The starting design is an antibody Fv, a VH and a VL domain, set against gamma-glutamylcyclotransferase from Sphingomonadales. Every structure and effect described here is computed; none of it rests on a binding measurement. Residues are numbered sequentially along each chain as shown.

Target, gamma-glutamylcyclotransferase: MTDTLLFACGTLTLEKVHVALFGRVLDYEEDALPGYTARTVLLEDQEILSTTGSATHLSMVPSDAPGAAVQGRVMHLTEAELTRMDPHQSEHHRRTRVTLASGREAWAYLGG

Starting design, VH then VL: VH: QVQLQQSGAELVRPGTSVKMSCKAAGYVSIEAIMGWIKQRPGHGLEWIGDIILDFGFINYNEKFKVKATLTADTSSVTAYMQLSSLTSEDSAIYYCTRLDVDNIFYWGQGTLVTVSA VL: DIVMTQSPSSLAMSVGQKVTLSCKSSQSLLSSSSQKNFLAWYQQKPGQSPKMLVYFASNRLSGVPDRFIGSGSGTDFTLTISSVQAEDLADYFCQQYYSVVTTFGAGTKLELK

In silico complex, binder last:
Amino acid sequence: MTDTLLFACGTLTLEKVHVALFGRVLDYEEDALPGYTARTVLLEDQEILSTTGSATHLSMVPSDAPGAAVQGRVMHLTEAELTRMDPHQSEHHRRTRVTLASGREAWAYLGG
Amino acid sequence: QVQLQQSGAELVRPGTSVKMSCKAAGYVSIEAIMGWIKQRPGHGLEWIGDIILDFGFINYNEKFKVKATLTADTSSVTAYMQLSSLTSEDSAIYYCTRLDVDNIFYWGQGTLVTVSA
Amino acid sequence: DIVMTQSPSSLAMSVGQKVTLSCKSSQSLLSSSSQKNFLAWYQQKPGQSPKMLVYFASNRLSGVPDRFIGSGSGTDFTLTISSVQAEDLADYFCQQYYSVVTTFGAGTKLELK
């Protein structure tokens, strides 16, 4: 049986979210994504947002800063569970293969 | 530091519906859970339900599943709750909450609903 | 649903006295995954919304005075106010957020003698 790994730093770090989405608390460990930083990014066109306030999302973006890394959690899930995640993320993030600070290969939802 | 701005008080008749709103002000992330809590005078706090905004996933307290309908507009970070078939038991203050990844709950100022014949 | 039981229901105190409030849950709030207790304490003053004082049973929020001390684990939790001040007159609630359905205790009303 192959365990699928997903790295995240947003609401997927909340155990309450694990139960709500998957019906279980996922197994997870602390890890980091080197070469990235977490940034708050505007969700909508600036014109639209200026009339109603500003909605943002957290995005992991590349960083050249020495020692840059995003601290987060690597979760163990099934491929079926991961596939169910894709529709919820596709607007602003793409599922991408990454190498974590631990040396493990994992999926992450990254912008751009 | 998140400020939640709830819609104003409502005076309504039995058997009608009411819809209230809760807006997170400023530059606010959609990576959060926004929820609703009922408080009646002299009674405790009852959780109604919530929405995981970035996933669009809605959870209801079974007690309120027929009474309340939760929706959200993620582009404006605004949560809505509609209460249907109002009775005097629905007269209460309704609080909006937001749970961020920091595990801190932020509360709105409350919306007073008064159901009167 | 997880039932939250608070005691006492009300308490009258003089400024400077130590106050201990009890909160008990019908099941353990300790997560085996994180080793944290999903228990919060709130203060609510008349005409105001509840304000969170403590999360994860013992973590004080920034800006909350040091006199507020949360403790306990599993099913038994306490909020201690080591030296009550006049501004501490309020209702105090505990909340479990261990399950999807979050529940609250009935509260303790703290009054000044």
């Amino acid at each position: 049986m192959t365990d699928t790994l997903l790295f995240a730093c947003g609401t997927l770090t909340l155990e309450k979210v694990h139960v709500a989405l998957f019906g279980r608390v996922l197994d997870y460990e602390e890890d980091a994504l080197p070469g990235y930083t977490a940034r708050t990014v505007l969700l909508e066109d600036q014109e639209i947002l200026s009339t109603t306030g500003s909605a943002t999302h957290l995005s992991m973006v590349p960083s050249d800063a020495p020692g840059a890394a995003v601290q987060g959690r690597v979760m163990h899930l099934t491929e079926a569970e991961l596939t169910r995640m894709d529709p919820h993320q596709s607007e602003h993030h793409r599922r991408t293969r990454v190498t974590l600070a631990s040396g493990r290969e994992a999926w992450a939802y990254l912008g751009g | 530091q998140v400020q939640l701005q709830q819609s104003g008080a409502e005076l309504v008749r039995p058997g009608t519906s009411v819809k209230m709103s809760c807006k997170a002000a400023g530059y606010v992330s959609i990576e959060a859970i926004m929820g609703w809590i009922k408080q009646r005078p002299g009674h405790g706090l009852e959780w109604i339900g919530d929405i995981i905004l970035d996933f669009g996933f809605i959870n209801y307290n079974e007690k309120f599943k027929v009474k309340a309908t939760l929706t959200a507009d993620t582009s404006s970070v605004t949560a809505y709750m509609q209460l249907s078939s109002l009775t005097s038991e629905d007269s209460a203050i309704y609080y909006c909450t937001r749970l961020d990844v920091d595990n801190i709950f932020y509360w709105g100022q409350g919306t007073l609903v008064t159901v009167s014949a | 649903d997880i039932v939250m039981t608070q005691s006492p229901s009300s308490l009258a105190m003089s400024v400077g006295q130590k106050v201990t409030l009890s909160c008990k849950s019908s099941q353990s709030l300790l997560s085996s995954s994180s080793q944290k207790n999903f228990l919060a304490w709130y203060q609510q003053k008349p005409g105001q919304s509840p304000k969170m004082l403590v999360y994860f049973a013992s973590n004080r929020l920034s800006g909350v005075p040091d006199r507020f001390i949360g403790s306990g684990s599993g099913t038994d939790f306490t909020l201690t106010i080591s030296s009550v001040q006049a501004e501490d007159l309020a209702d105090y609630f505990c909340q479990q957020y261990y399950s999807v359905v979050t529940t609250f205790g009935a509260g303790t009303k703290l009054e000044l003698k």

In the model, VH covers most of the site. Its first CDR runs along target loop residues 54 to 58, largely through backbone hydrogen bonds. Its second CDR places Phe55 and Phe57 on a nonpolar patch that includes target Leu12, Ala20 and Leu21, while VH Asp54 hydrogen-bonds to target Thr11. VH Val101, in the third CDR, packs on target Gly10 and Thr11. VL sits over the charged pair Glu15 and Lys16 of the target, with VL Val100 also reaching target Val19. This design is the first baseline.

**Step 1: VH Asn59 and VL Ser34**

Once arginine is in place of both VH Asn59 and VL Ser34, the binder is predicted to grip the target far more loosely than the baseline does. In the baseline, VH Asn59 lies lightly against target Ala20, and the backbone of VL Ser34 hydrogen-bonds to target Glu15. With both arginines, the model finds no reliable placement, so no contacts can explain the loss. Two large, charged side chains may simply be hard to fit here. The baseline is unchanged.

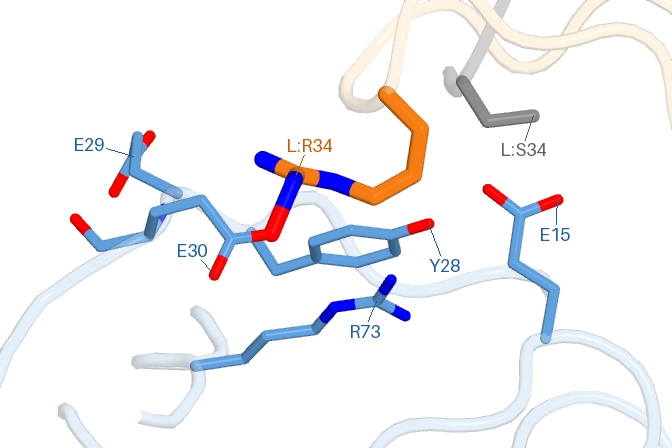
Arginine in place of VL Ser34, near target Glu15 and Tyr28, with the old side chain in gray, the new one in orange and target residues in blue. Dashes in these pictures mark polar contacts in a single prediction; some don't hold up in repeat predictions, and the text doesn't count them.

**Step 2: VH Tyr27 and VH Asp54**

Incorporating asparagine in place of VH Tyr27 and threonine in place of VH Asp54 is predicted to leave affinity about the same. Tyr27 packs on target Leu42, Ser54 and Thr56; Asn27 instead hydrogen-bonds to the backbone of Ser54. Thr54 keeps the hydrogen bond to target Thr11, as its polar side chain allows. VH Glu31 also gains hydrogen bonds to Thr11, which may offset the lost packing. Neither mutation is kept.

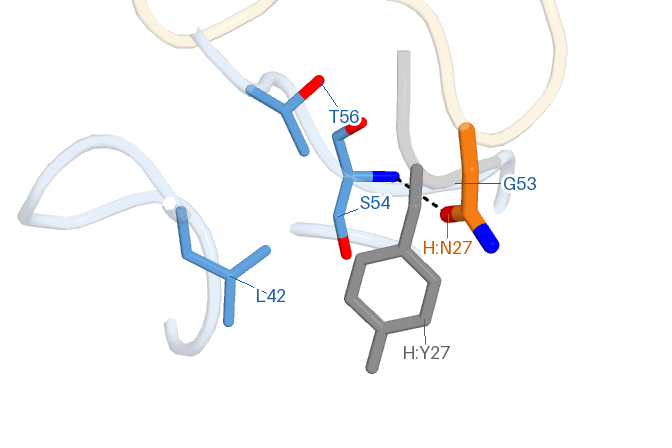
Asparagine in place of VH Tyr27, beside target Leu42, Ser54 and Thr56.

**Step 3: VH Asp54 and VL Phe38**

With proline in place of VH Asp54 and tyrosine in place of VL Phe38, the predicted affinity of the binder for the target rises. Pro54 gives up the hydrogen bond to target Thr11 and only grazes it. Tyr38 still packs on target Glu15 and adds a hydrogen bond to it, plausibly through the hydroxyl that phenylalanine lacks. The whole pose also shifts, with the backbone of VH Val28 now pairing with target Val41, so the gain can't be assigned to either mutation. Both enter the baseline.

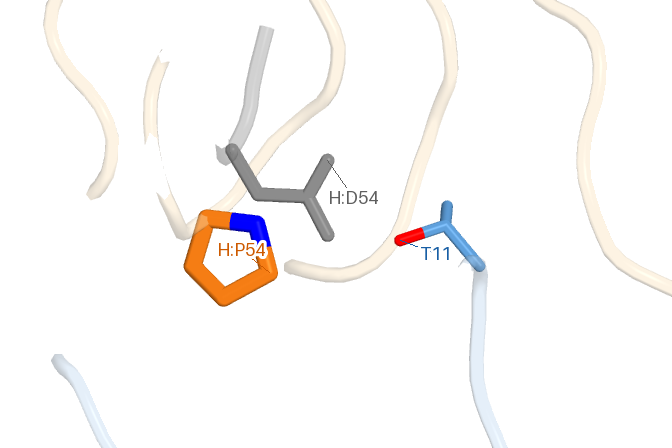
Proline in place of VH Asp54, next to target Thr11.

**Step 4: VL Ser99**

Once aspartate is in place of VL Ser99, the binder is predicted to grip the target about as tightly as the baseline does. The residue's contact is a backbone hydrogen bond to target Lys16, and it survives the change. The new negative charge forms no modelled salt bridge with that lysine, which fits the flat result. The baseline keeps serine.

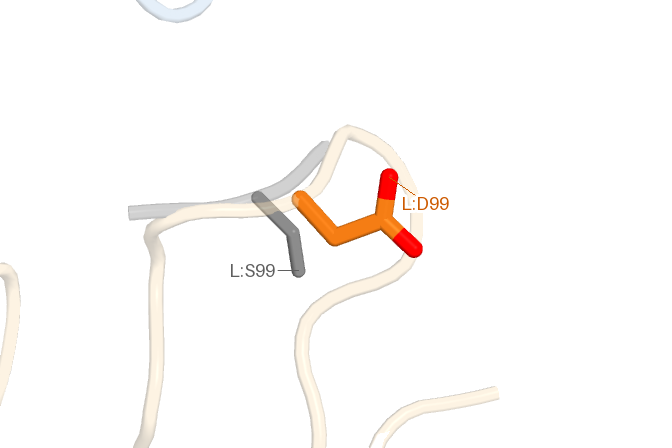
Aspartate in place of VL Ser99, with no target residue close enough to be drawn.

**Step 5: VH Leu53 and VH Pro54**

Incorporating asparagine in place of VH Leu53 and leucine in place of VH Pro54 is predicted to reduce affinity. The backbone of Leu53 hydrogen-bonds to target Thr11, whereas Asn53 holds no steady contact. Leu54 moves from the edge of Thr11 to that of target His88 and Gln89. The pose shifts again, and the pairing of VH Val28 with target Val41 disappears. The lost hydrogen bonds may account for the drop, though the two mutations can't be separated. The baseline stands.

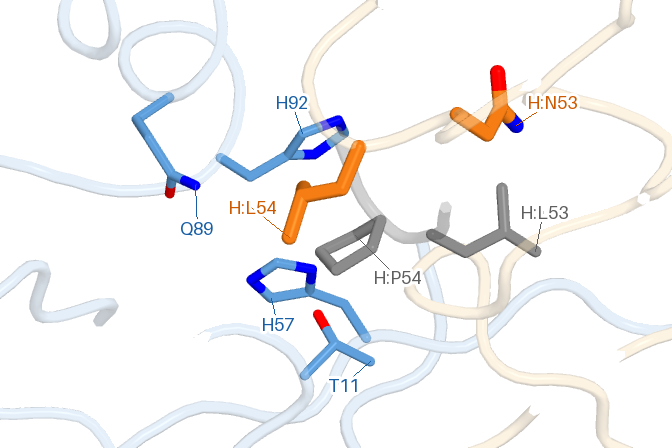
Asparagine in place of VH Leu53 and leucine in place of VH Pro54, near target Thr11 and Gln89.

**Step 6: VH Asp50 and VL Val100**

With isoleucine in place of VH Asp50 and leucine in place of VL Val100, the predicted affinity falls by a large margin. Asp50 forms a salt bridge with target Lys16; Ile50, uncharged, cannot, and it finds no steady contact. Leu100 packs on target Lys16 and Ala20 but loses the backbone hydrogen bond to Lys16 and the packing on Val19. Losing the charge pair is a likely contributor, but the trial doesn't isolate it. The baseline is unchanged.

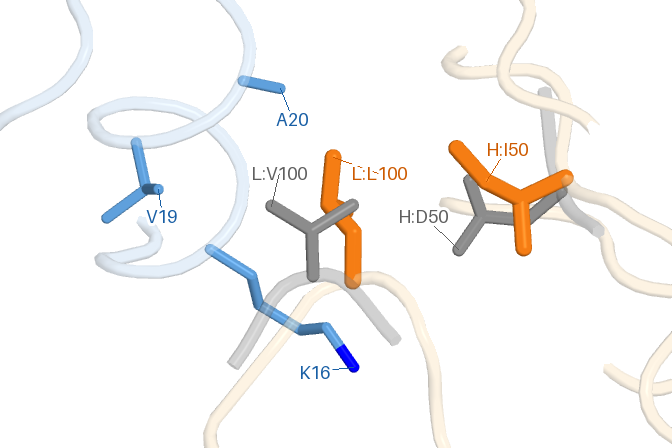
Isoleucine in place of VH Asp50 and leucine in place of VL Val100, around target Lys16, Val19 and Ala20.

**Step 7: VH Phe55 and VH Asn59**

Once leucine is in place of both VH Phe55 and VH Asn59, the binder is predicted to grip the target about as tightly as the baseline does. Phe55 spreads over target Leu12, Leu21, Met85, His88 and Gln89, while the smaller Leu55 packs on His88 alone. Leu59, for its part, packs on target Ala20, which Asn59 only brushes. That nonpolar contact may make up for the narrower reach at position 55. Neither mutation is kept.

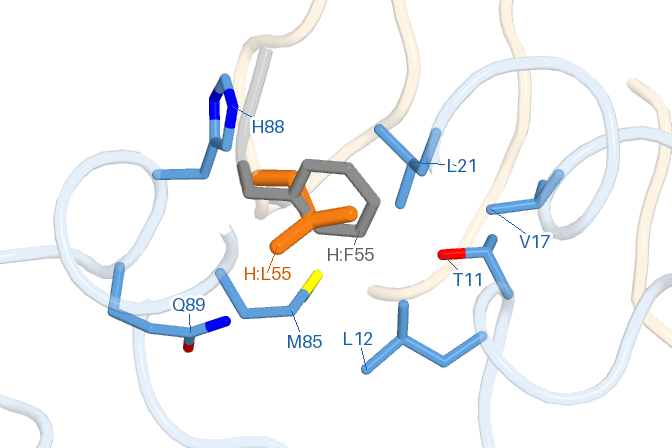
Leucine in place of VH Phe55, over target Leu12, Met85 and His88.

**Step 8: VH Glu31 and VL Ser99**

Incorporating glutamine in place of both VH Glu31 and VL Ser99 is predicted to reduce affinity. Glu31 hydrogen-bonds to the backbone and side chain of target Thr11 and to target Ser59. Gln31 keeps only the bond to the Thr11 backbone, along with packing on Gly10 and Thr11. Gln99 preserves the backbone hydrogen bond to target Lys16. The contacts therefore point towards position 31, where the lost negative charge may weaken the bonding, but this remains an inference. The baseline stands.

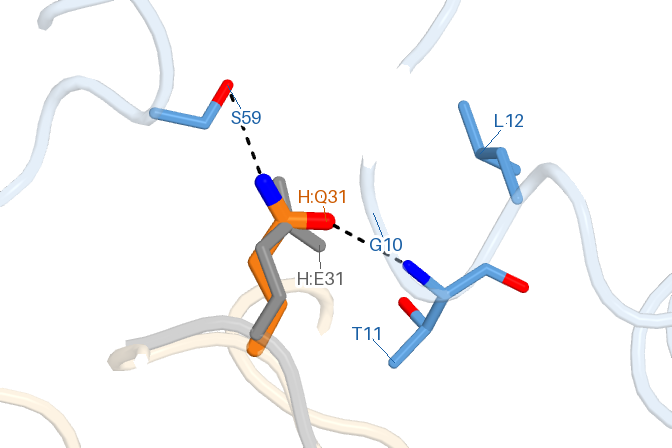
Glutamine in place of VH Glu31, near target Gly10, Thr11 and Ser59.

**Step 9: VH Phe57 and VL Ser34**

With methionine in place of VH Phe57 and proline in place of VL Ser34, the predicted affinity falls by a large margin. Met57 still packs on target Ala20 and Leu21, as Phe57 does. Ser34 hydrogen-bonds to target Glu15; Pro34, whose side chain has no hydrogen-bonding group, packs on target Tyr28 instead. VL Ser31 loses its own bond to Glu15 as well. This weaker hold on Glu15 may explain much of the drop, although the mutations were made together. The baseline is unchanged.

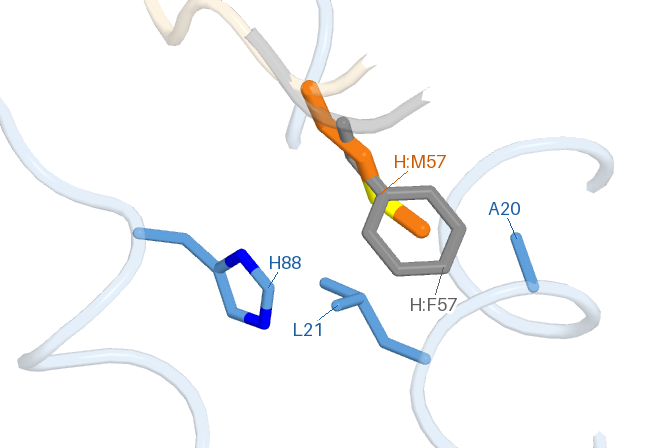
Methionine in place of VH Phe57, against target Ala20 and Leu21.

**Step 10: VL Ser31 and VL Val100**

Once arginine is in place of VL Ser31 and tyrosine in place of VL Val100, the binder is predicted to grip the target far more loosely than the baseline does. Arg31 swaps a hydrogen bond to target Glu15 for a salt bridge and also packs on target Val25. Tyr100 keeps the backbone hydrogen bond to Lys16 and the packing on Val19, but loses Ala20. Nearby, VL Ser34 lets go of Glu15. The added bulk may disturb this tightly shared area, since the new salt bridge alone would suggest a gain. Neither mutation is kept.

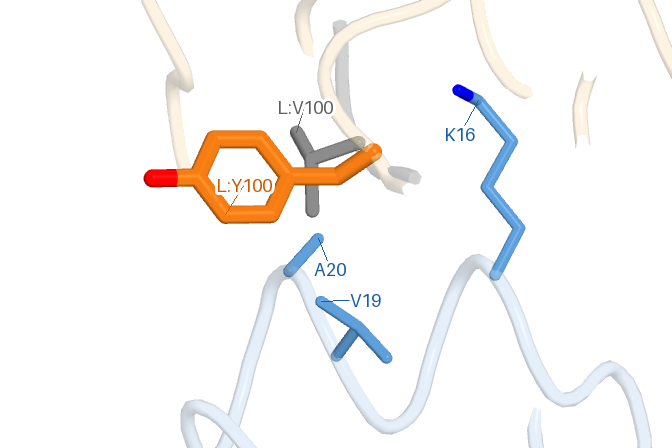
Tyrosine in place of VL Val100, near target Lys16, Val19 and Ala20.

**Step 11: VH Ser29**

Incorporating aspartate in place of VH Ser29 is predicted to leave affinity about the same. Both residues lie only lightly against target Arg39 and Thr40. The added negative charge forms no modelled salt bridge with the arginine, so there is little to shift the balance. The baseline keeps serine.

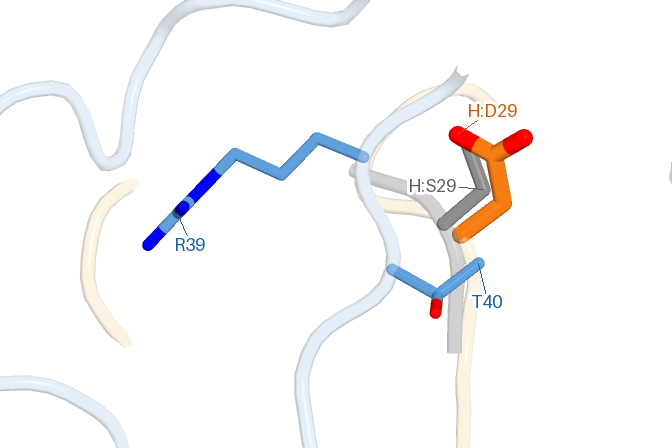
Aspartate in place of VH Ser29, near target Arg39 and Thr40.

**Step 12: VL Ser33**

With valine in place of VL Ser33, the predicted affinity of the binder for the target rises. Ser33 lies loosely among target Glu15, Val25, Leu26 and Tyr28. Val33 packs on Val25 and Tyr28, a better match for a nonpolar side chain. As the only mutation in this step, it accounts for the predicted gain by itself. It joins the baseline.

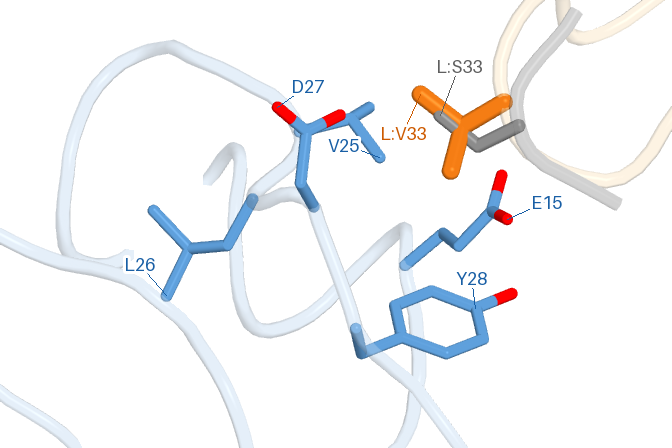
Valine in place of VL Ser33, beside target Val25 and Tyr28.

**Step 13: VH Ile33 and VH Leu99**

Once aspartate is in place of VH Ile33 and phenylalanine in place of VH Leu99, the binder is predicted to grip the target about as tightly as the baseline does. Ile33 packs on target Leu14 and Val17; Asp33 gives that up for a salt bridge with target Lys16. Phe99 packs on Leu14 and Lys16, where Leu99 has only a faint contact. Meanwhile, VL Val100 loses its backbone hydrogen bond to Lys16. Gains and losses seem to cancel. The baseline stands.

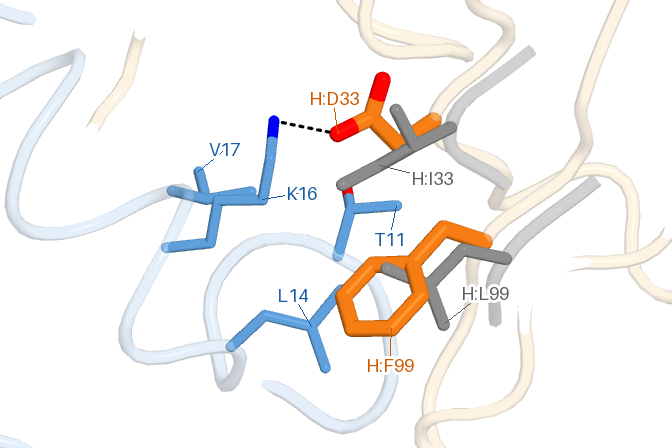
Aspartate in place of VH Ile33 and phenylalanine in place of VH Leu99, around target Leu14, Lys16 and Val17.

**Step 14: VH Phe55 and VH Val101**

Incorporating leucine in place of both VH Phe55 and VH Val101 is predicted to boost affinity. Leu55 packs on target Leu12, Met85 and His88, giving up Leu21. Leu101 extends from target Gly10 to Thr11 and Leu14, as its longer nonpolar side chain might allow. The wider contact at position 101 is a plausible source of the gain, but the pair was tested only together. Both mutations enter the baseline.

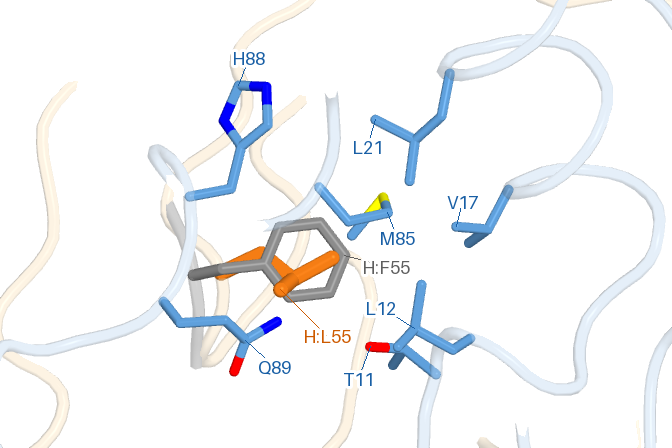
Leucine in place of VH Phe55, over target Leu12, Met85 and His88.

**Step 15: VH Ile30 and VH Phe105**

With threonine in place of VH Ile30 and tyrosine in place of VH Phe105, the predicted affinity holds steady. Ile30 packs on target Val41, while Thr30 packs on target Thr56 and hydrogen-bonds to its backbone. Phe105 has no steady contact, and Tyr105 only skims target Lys16. The backbone pairing of VH Val28 with Val41 is lost, which may cancel the new polar contact. The baseline is unchanged.

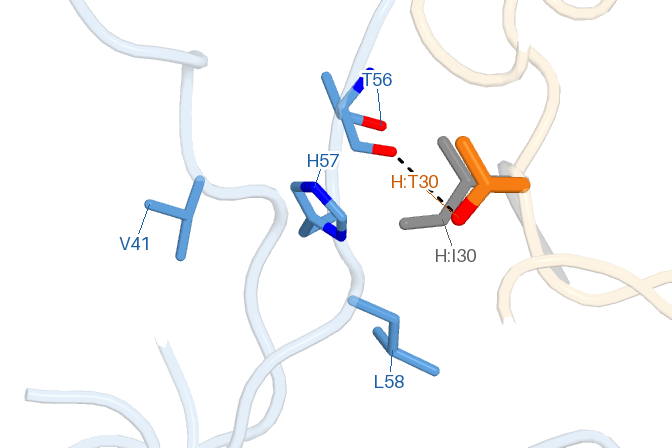
Threonine in place of VH Ile30, near target Val41 and Thr56.

**Step 16: VL Tyr97**

Once tryptophan is in place of VL Tyr97, the binder is predicted to grip the target about as tightly as the baseline does. Tyr97 makes slight contact with target Lys16, and the larger Trp97 packs on it. The contacts don't show why this extra packing brings no gain. The baseline keeps tyrosine.

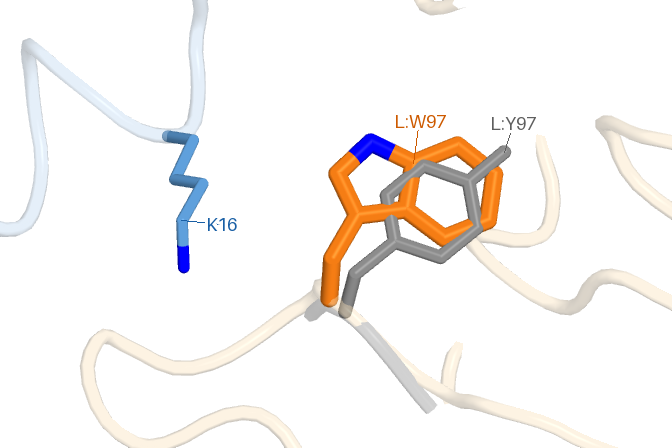
Tryptophan in place of VL Tyr97, against target Lys16.

**Step 17: VL Asn59 and VL Tyr97**

Incorporating threonine in place of VL Asn59 and tryptophan in place of VL Tyr97 is predicted to leave affinity about the same. Position 59 of VL has no steady target contact before or after. Trp97 again packs on target Lys16, while VH Val28 and Ile30 lose their contacts with target Val41. That trade may explain the flat result. Neither mutation is kept.

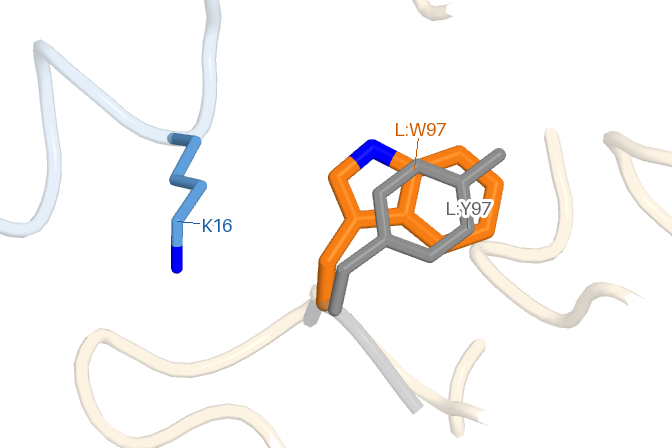
Tryptophan in place of VL Tyr97, tested with threonine in place of VL Asn59, against target Lys16.

**The final design**

The best design is the baseline set at step 14. It carries proline 54, leucine 55 and leucine 101 in VH, and valine 33 and tyrosine 38 in VL. Its affinity is predicted to be far better than that of the starting design.

Final design, VH then VL: VH: QVQLQQSGAELVRPGTSVKMSCKAAGYVSIEAIMGWIKQRPGHGLEWIGDIILPLGFINYNEKFKVKATLTADTSSVTAYMQLSSLTSEDSAIYYCTRLDLDNIFYWGQGTLVTVSA VL: DIVMTQSPSSLAMSVGQKVTLSCKSSQSLLSSVSQKNYLAWYQQKPGQSPKMLVYFASNRLSGVPDRFIGSGSGTDFTLTISSVQAEDLADYFCQQYYSVVTTFGAGTKLELK

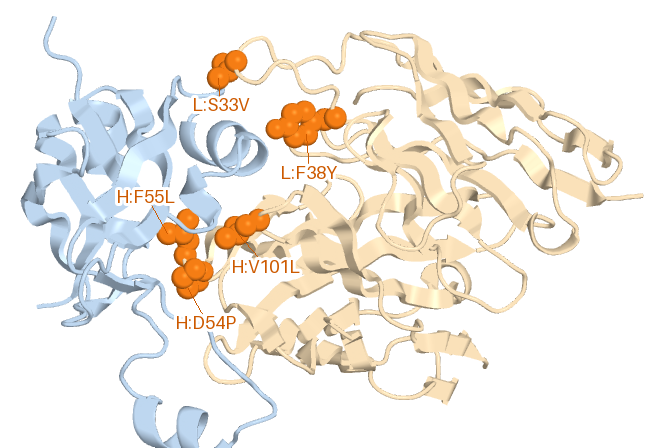
The whole final complex, with the target in pale blue, the binder in pale orange and the side chains that differ from the start as orange spheres.

**What this target wants from a binder**

The predictions favor a VL that holds target Glu15 with small or polar side chains: serine at 31 and 34, and tyrosine at 38. Both replacements tried at VL Ser34, arginine and proline, came in pairs predicted to be far worse. Valine at VL 33 suits the nonpolar side of target Val25 and Tyr28, and this is the clearest single lesson. VL Val100 is best left alone, since leucine and tyrosine there both belonged to pairs with large predicted losses.

In VH, the predictions favor acidic residues at 50, facing target Lys16, and at 31, facing target Thr11 and Ser59, though each was tested only alongside another mutation. Leucine at 101 appears to suit target Gly10, Thr11 and Leu14. Position 55 needs a nonpolar side chain over target Leu12 and His88, and either phenylalanine or leucine can serve. Proline at 54 belongs to a favorable pair, but its own share is unknown.

VH Ser29, VL Tyr97 and VL Ser99 look tolerant, so changes there promise little. Above all, the predictions advise against giving up the contacts with Glu15 and Lys16, or crowding them with bulk. A new salt bridge doesn't guarantee a gain if neighboring contacts are lost.